The target is a lipocalin-like domain-containing protein from Flavobacterium, possibly a single domain of a longer chain.

Target sequence: MKSFSKFGLVLWFSAILLTSCGGDDNPSTPASIVAKWTPTRTIISANGGNISSDYVGNEPGCDKDYIEFTATNAFNNVVFFKDASNVCTPSAAEPATYSKTDNSLVITGDVYGGTYEIIRLTNSELRIKSEETNAGVTTSTSRYFRKVVE

The starting design is a 67-residue helical minibinder: NDYNDDDDIIALLIRALLKLLREALRDATDPETKEIIIEIAEFFMEYIPLEPHVRQKFLALLKALRQ

The site is a patch of strands and neighbouring loops. The binder's fourth helix lies across the target's Tyr55, Val79, Phe81, Val111 and Tyr112, while its second helix covers Val56 and meets Phe81 from another side. Salt bridges join the binder's Arg22, Glu51 and Lys57 to the target's Glu59, Arg143 and Asp65, respectively. Every structure and binding effect described here is computed by a predictive model, not measured.

The first mutant, Pro52Phe, is predicted to impair binding. The binder's Pro52 sits at the start of the fourth helix, against the target's Val111, Tyr112 and Arg143. With phenylalanine there, the model finds no reliable placement for the binder. Proline is compact and suits a helix's first turn, so an aromatic ring may be a poor match for both the space and the backbone.

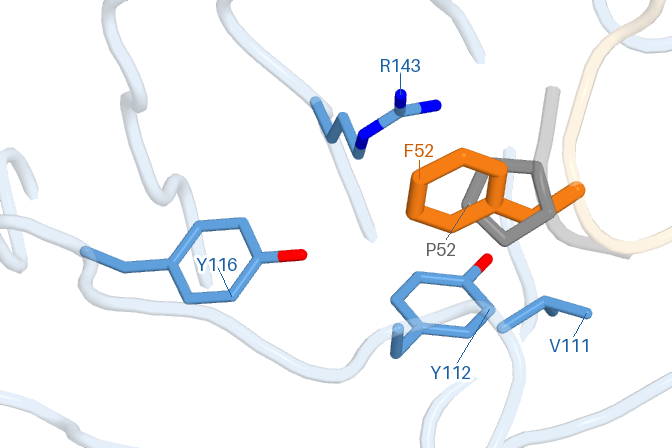
Pro52Phe near the target's Val111, Tyr112 and Arg143, with the old side chain gray, the new one orange and target residues blue. Each close-up shows one of several predicted models, with close polar atoms joined by dashes; the description keeps to bonds found in a majority of the models.

With His53Ser, the modelled interaction gets much stronger. The binder's histidine touches the target's Pro39, Tyr55, Ile67 and Tyr112, and hydrogen-bonds to Asn77 and Tyr112. Serine keeps only the Tyr55 contact and the bond to Tyr112. Elsewhere, the binder's Glu51 gains contact with the target's Tyr55, and its Arg26 bonds to the target's Asn86. A small polar side chain may let the helix settle more comfortably, even though it touches less. This becomes the best design so far.

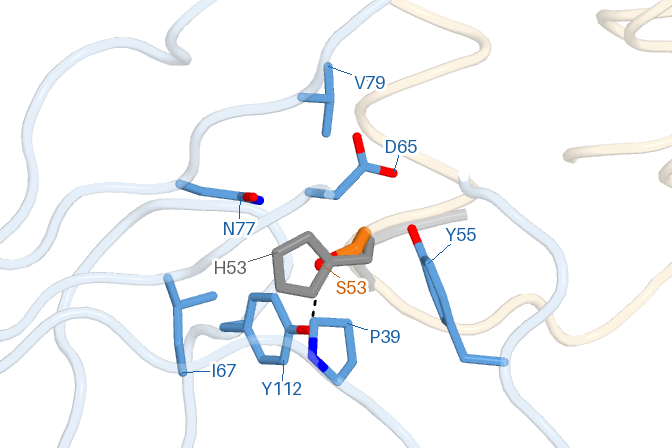
His53Ser among the target's Pro39, Tyr55, Ile67, Asn77 and Tyr112.

Pairing Glu51Thr with Leu61Ala sharply reduces predicted binding. From the loop before the fourth helix, the binder's Glu51 makes a salt bridge with the target's Arg143 and a hydrogen bond to Thr42. Threonine, shorter and uncharged, retains only the contact with Tyr55. Alanine at binder position 61 hardly reaches the target's Phe81, and the binder's Ala64 also loses that ring. Either replacement could account for the drop.

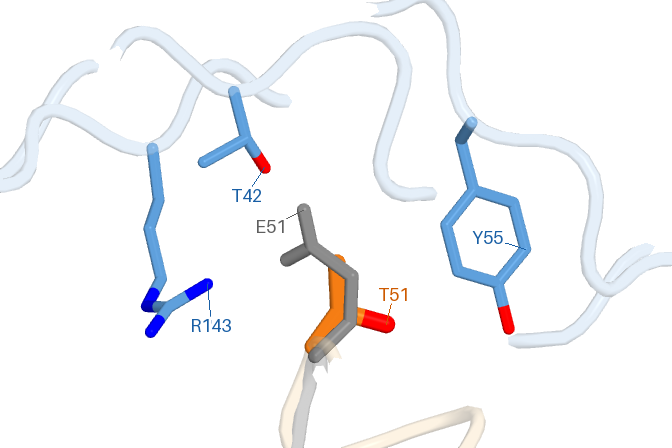
Glu51Thr beside the target's Thr42, Tyr55 and Arg143.

For Pro52Met with Gln56Asn, the predicted effect is negative. Methionine touches the same target residues as proline. In the fourth helix, Asn56 gives up glutamine's contacts with the target's Val79 and Ala93 for a hydrogen bond to Asn77 and a contact with Val111. The binder's Arg26 loses its bond too. Losing proline's rigidity is a plausible cause, but this pair cannot settle the matter.

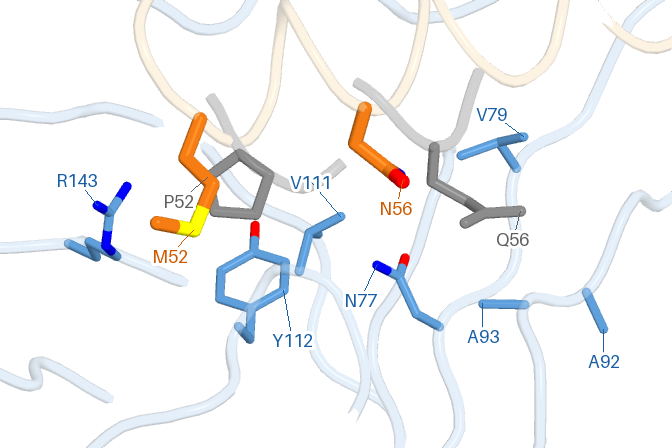
Pro52Met and Gln56Asn with the target's Asn77, Val79, Ala93, Val111, Tyr112 and Arg143.

Ala11Asn together with Gln56Asn is predicted to strengthen binding. In the second helix, Asn11 keeps alanine's contact with the target's Val56 and adds a hydrogen bond to the backbone of Asp54. The binder's Asn56 now bonds to the target's Asn77 and Asp110 while touching Ala93 and Val111, and its Ser53 also bonds to Asn77. Short amides, which both donate and accept hydrogen bonds, seem to suit these polar partners, though neither replacement can be credited alone. The gain comes despite losing the Arg26 bond and bringing the binder's Asp5 near the like-charged Asp54. Both replacements join Ser53 in the best design so far.

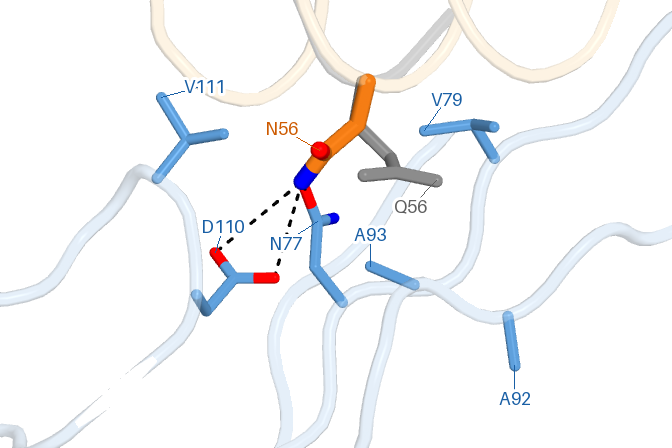
Gln56Asn near the target's Asn77, Val79, Ala93, Asp110 and Val111.

Tyr3Met leaves predicted binding essentially unchanged. Tyr3, in the binder's first helix, has no lasting contact with the target, and methionine only grazes the target's Asn50. The position appears peripheral, and the replacement is not kept.

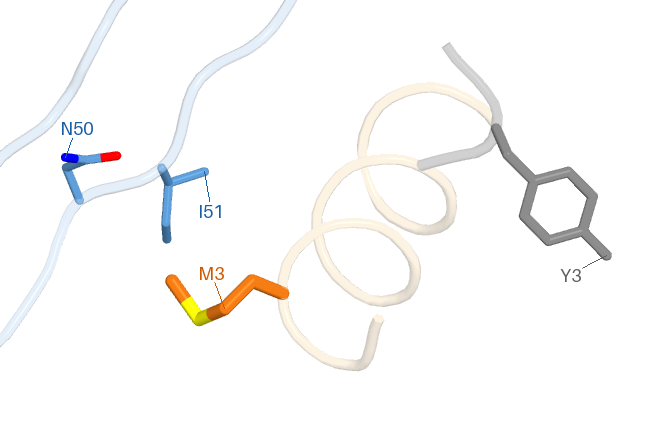
Tyr3Met near the target's Asn50 and Ile51, with the old binder overlaid on the new pose.

Combining Tyr3Met with Ala28Asn also makes little difference to the modelled interaction. Neither position, including 28 in a binder loop, holds a steady contact before or after. The binder's Leu25 slips off the target's Ala84 at no apparent cost. Neither replacement is carried forward.

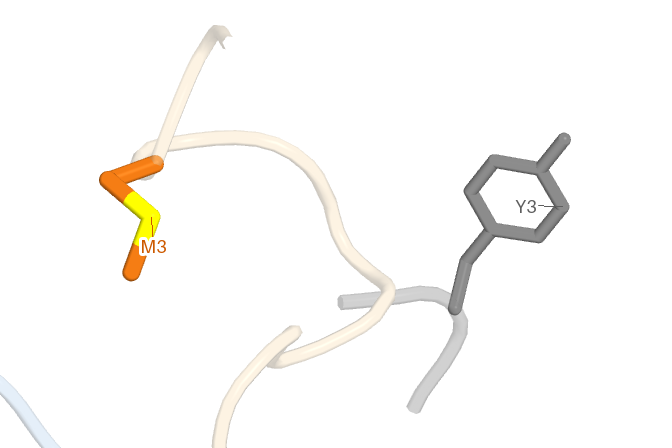
Tyr3Met with the old binder overlaid on the new pose and no target residue near enough to draw.

Leu17Gln plus Leu25Ile, both in the second helix, is predicted to weaken binding greatly. The binder's Leu25 rests on the target's Phe81, Asp83 and Ala84. Isoleucine, which branches closer to the backbone, no longer reaches Phe81. Position 17 makes no steady target contact with either side chain, so any harm from glutamine is probably indirect, perhaps through the binder's own packing.

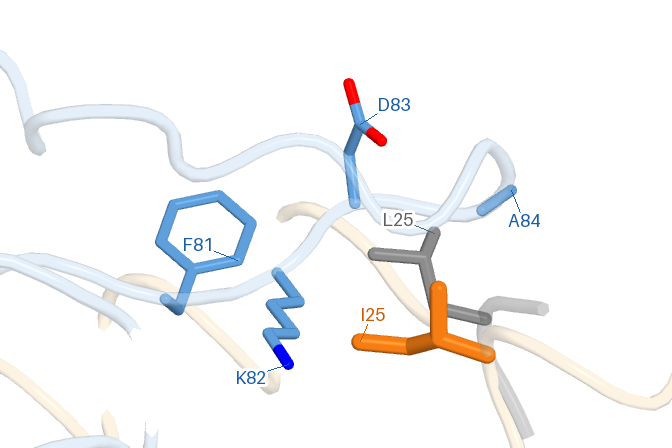
Leu25Ile beside the target's Phe81, Lys82, Asp83 and Ala84.

When Leu25Ile is paired with Tyr3Met, predicted binding is reduced. Isoleucine again misses the target's Phe81, and Met3 stays clear of the target. Since Tyr3Met alone is neutral, Leu25Ile is the likely cause: leucine's shape seems to matter as well as its hydrophobicity. The milder drop also suggests that Leu17Gln adds to the previous mutant's loss.

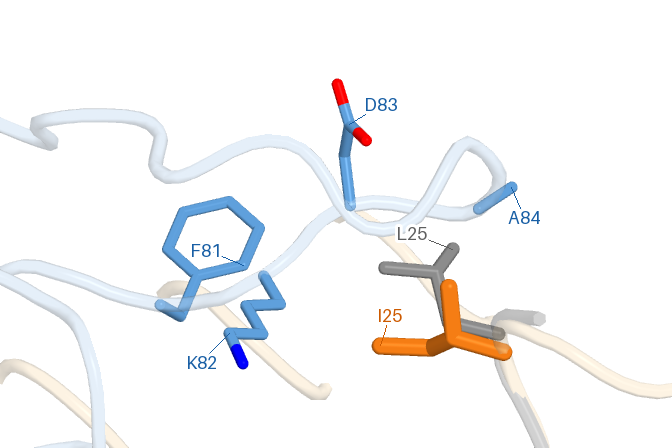
Leu25Ile and the target's Phe81, Asp83 and Ala84 in the mutant that also carries Tyr3Met.

The modelled interaction gets far weaker with Asn11Met and Arg22Glu. No dependable pose emerges, so only the old contacts can guide us. Methionine's side chain cannot make Asn11's hydrogen bond to the backbone of the target's Asp54. The binder's Arg22 lies against the target's Lys82 and pairs with Glu59, which a glutamate would be expected to repel. Both may contribute.

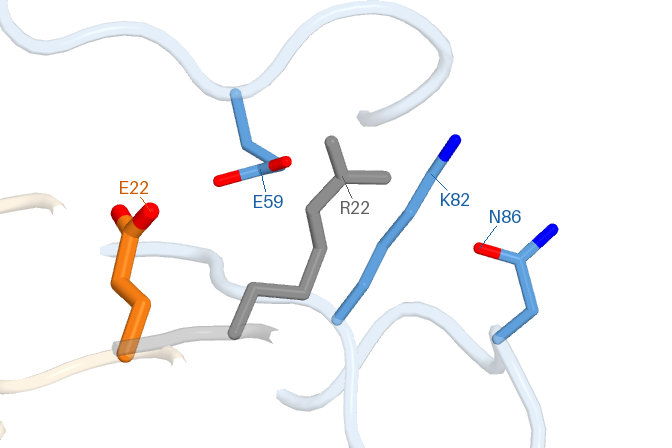
Arg22Glu near the target's Glu59, Lys82 and Asn86.

Asp5Glu has no appreciable predicted effect. The binder's Asp5, in the first helix, sits near the target's negatively charged Asp54, whereas glutamate forms no persistent contact. Removing this close approach brings no gain, which suggests that any repulsion is minor. Asp5 stays.

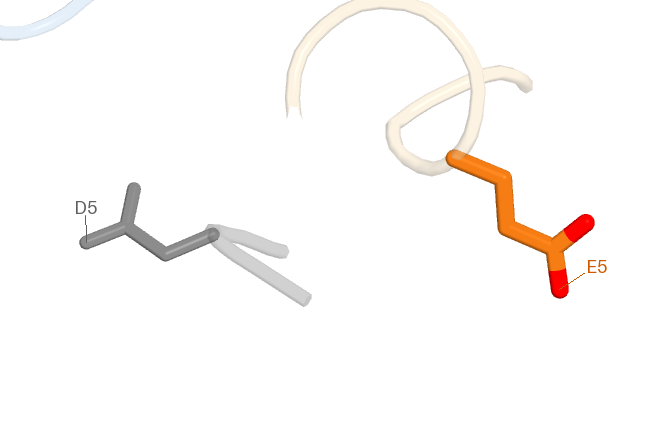
Asp5Glu with the old binder overlaid on the new pose and no target residue within drawing range.

Asn1Gln with Asn56Tyr is predicted to impair binding. The binder's first residue merely brushes the target's Asp54, and glutamine loses that touch. Tyr56 reaches toward the target's Val79, Ser91, Ala92 and Ala93, hydrogen-bonding to Ser91 and the backbones of both alanines. However, asparagine's bonds to Asn77 and Asp110 disappear, as do the binder's Ser53 bond to Asn77 and its Arg55 contact with Val111. The new bonds probably fail to make up for the disrupted network.

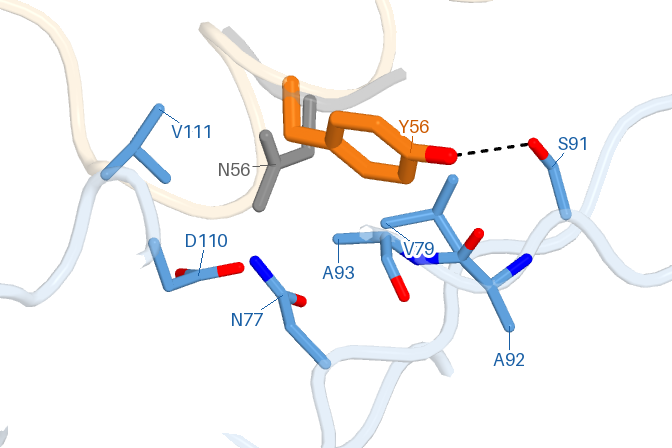
Asn56Tyr among the target's Asn77, Val79, Ser91, Ala92, Ala93, Asp110 and Val111.

The predicted effect of Glu51Leu is strongly negative. Leucine keeps none of glutamate's contacts with the target's Thr42, Tyr55 and Arg143. The binder shifts, and its Asn11 and Leu18 lose their holds on the target's Asp54 and Gly57, respectively. This lone replacement supports the reading from Glu51Thr: the carboxylate appears to anchor the loop, and an uncharged side chain is a poor substitute.

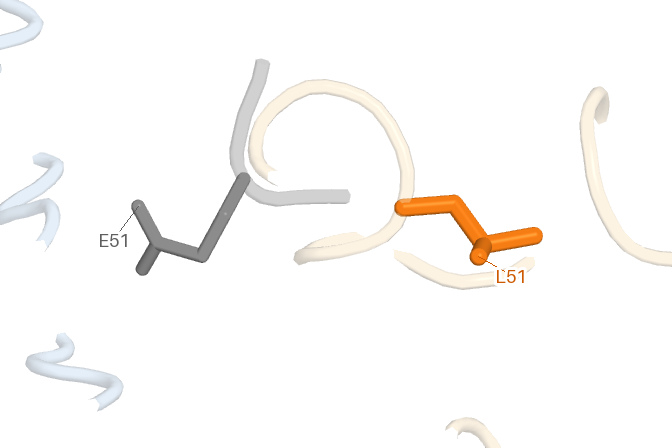
Glu51Leu with the old binder overlaid on the new pose and no target residue close enough to show.

Pro52Ile reduces predicted binding by a wide margin. Isoleucine still touches the target's Val111, Tyr112 and Arg143, but the binder moves. Its Asn11 leaves the target's Asp54 and Val56, while its Leu18 picks up Val56 and its Arg22 bonds to the backbones of Gly57 and Asn58. Taken with the phenylalanine and methionine mutants, this suggests that proline supplies a geometry that hydrophobic contact alone cannot replace.

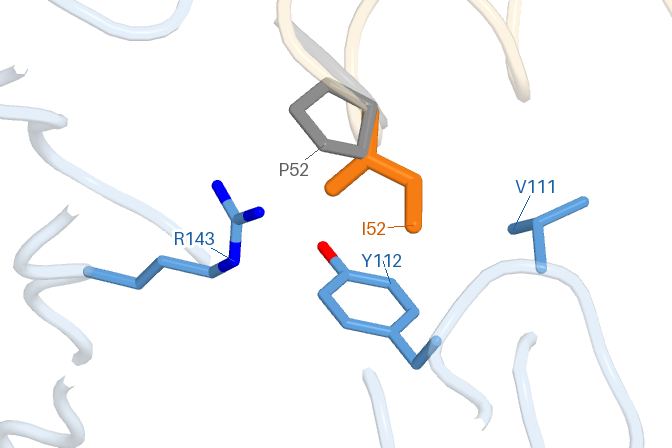
Pro52Ile against the target's Val111, Tyr112 and Arg143, with the old binder overlaid on the new pose.

With Asp5Glu and Lys57Glu, predicted binding falls steeply. The model cannot place this mutant with confidence. The binder's Lys57 normally lies along the target's Val79, forms a salt bridge with Asp65 and hydrogen-bonds to the backbones of Gly57 and Phe80. Glutamate would put negative charge where an acid and, presumably, backbone carbonyls favor a positive donor. As Asp5Glu alone is neutral, Lys57Glu is very likely responsible.

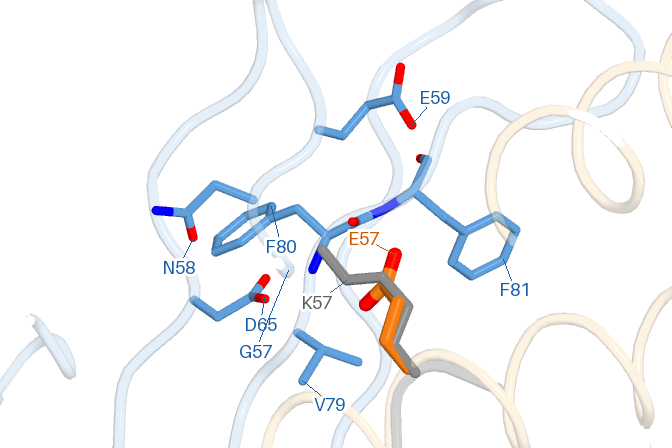
Lys57Glu near the target's Gly57, Asp65, Val79 and Phe80, with the mutant overlaid on the earlier design's pose.

Arg15Gly combined with Leu25Phe makes the modelled interaction much weaker. The binder's position is again uncertain. Glycine removes the side chain that lies on the target's Val56 and may loosen the second helix, while phenylalanine may be too bulky for leucine's place beside the target's Phe81. Their effects cannot be separated.

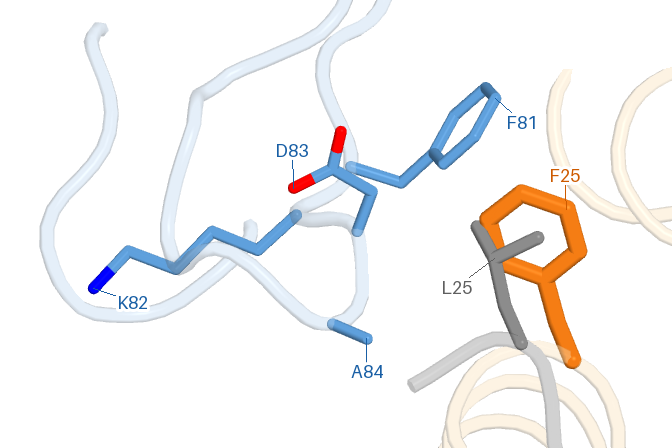
Leu25Phe beside the target's Phe81, Lys82, Asp83 and Ala84.

The best design overall carries Ala11Asn, His53Ser and Gln56Asn. Its interface is modelled with confidence, and its predicted binding is greatly improved over the start.

Final sequence: NDYNDDDDIINLLIRALLKLLREALRDATDPETKEIIIEIAEFFMEYIPLEPSVRNKFLALLKALRQ

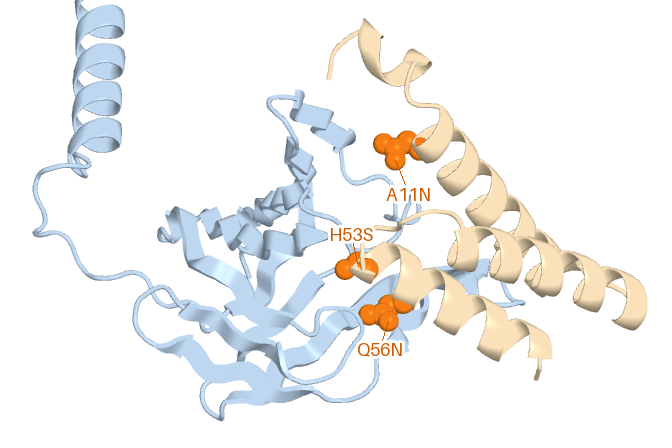
The final complex, with the target pale blue, the binder pale orange and the side chains that differ from the start as orange spheres.

For this target, the predictions favor a precise fit around the start of the binder's fourth helix. They call for glutamate at 51 to meet the target's Arg143 and Thr42, proline at 52 against Val111 and Tyr112, a small hydroxyl side chain at 53, and lysine at 57 for Asp65 and the nearby backbone. Asparagines at binder positions 11 and 56 are favored as a pair, bonding to the target's Asp54 backbone and to Asn77 and Asp110, respectively. The target's Phe81 appears to prefer leucine at binder position 25. Leu17, Leu61, Arg15 and Arg22 are also worth keeping in the binder, though each is tested only alongside another replacement. The tested changes at 3, 5 and 28 offer little. The predictions argue against bulky side chains at 52, 53 and 56, isoleucine at 25, and removing or reversing the charges that form the salt bridges.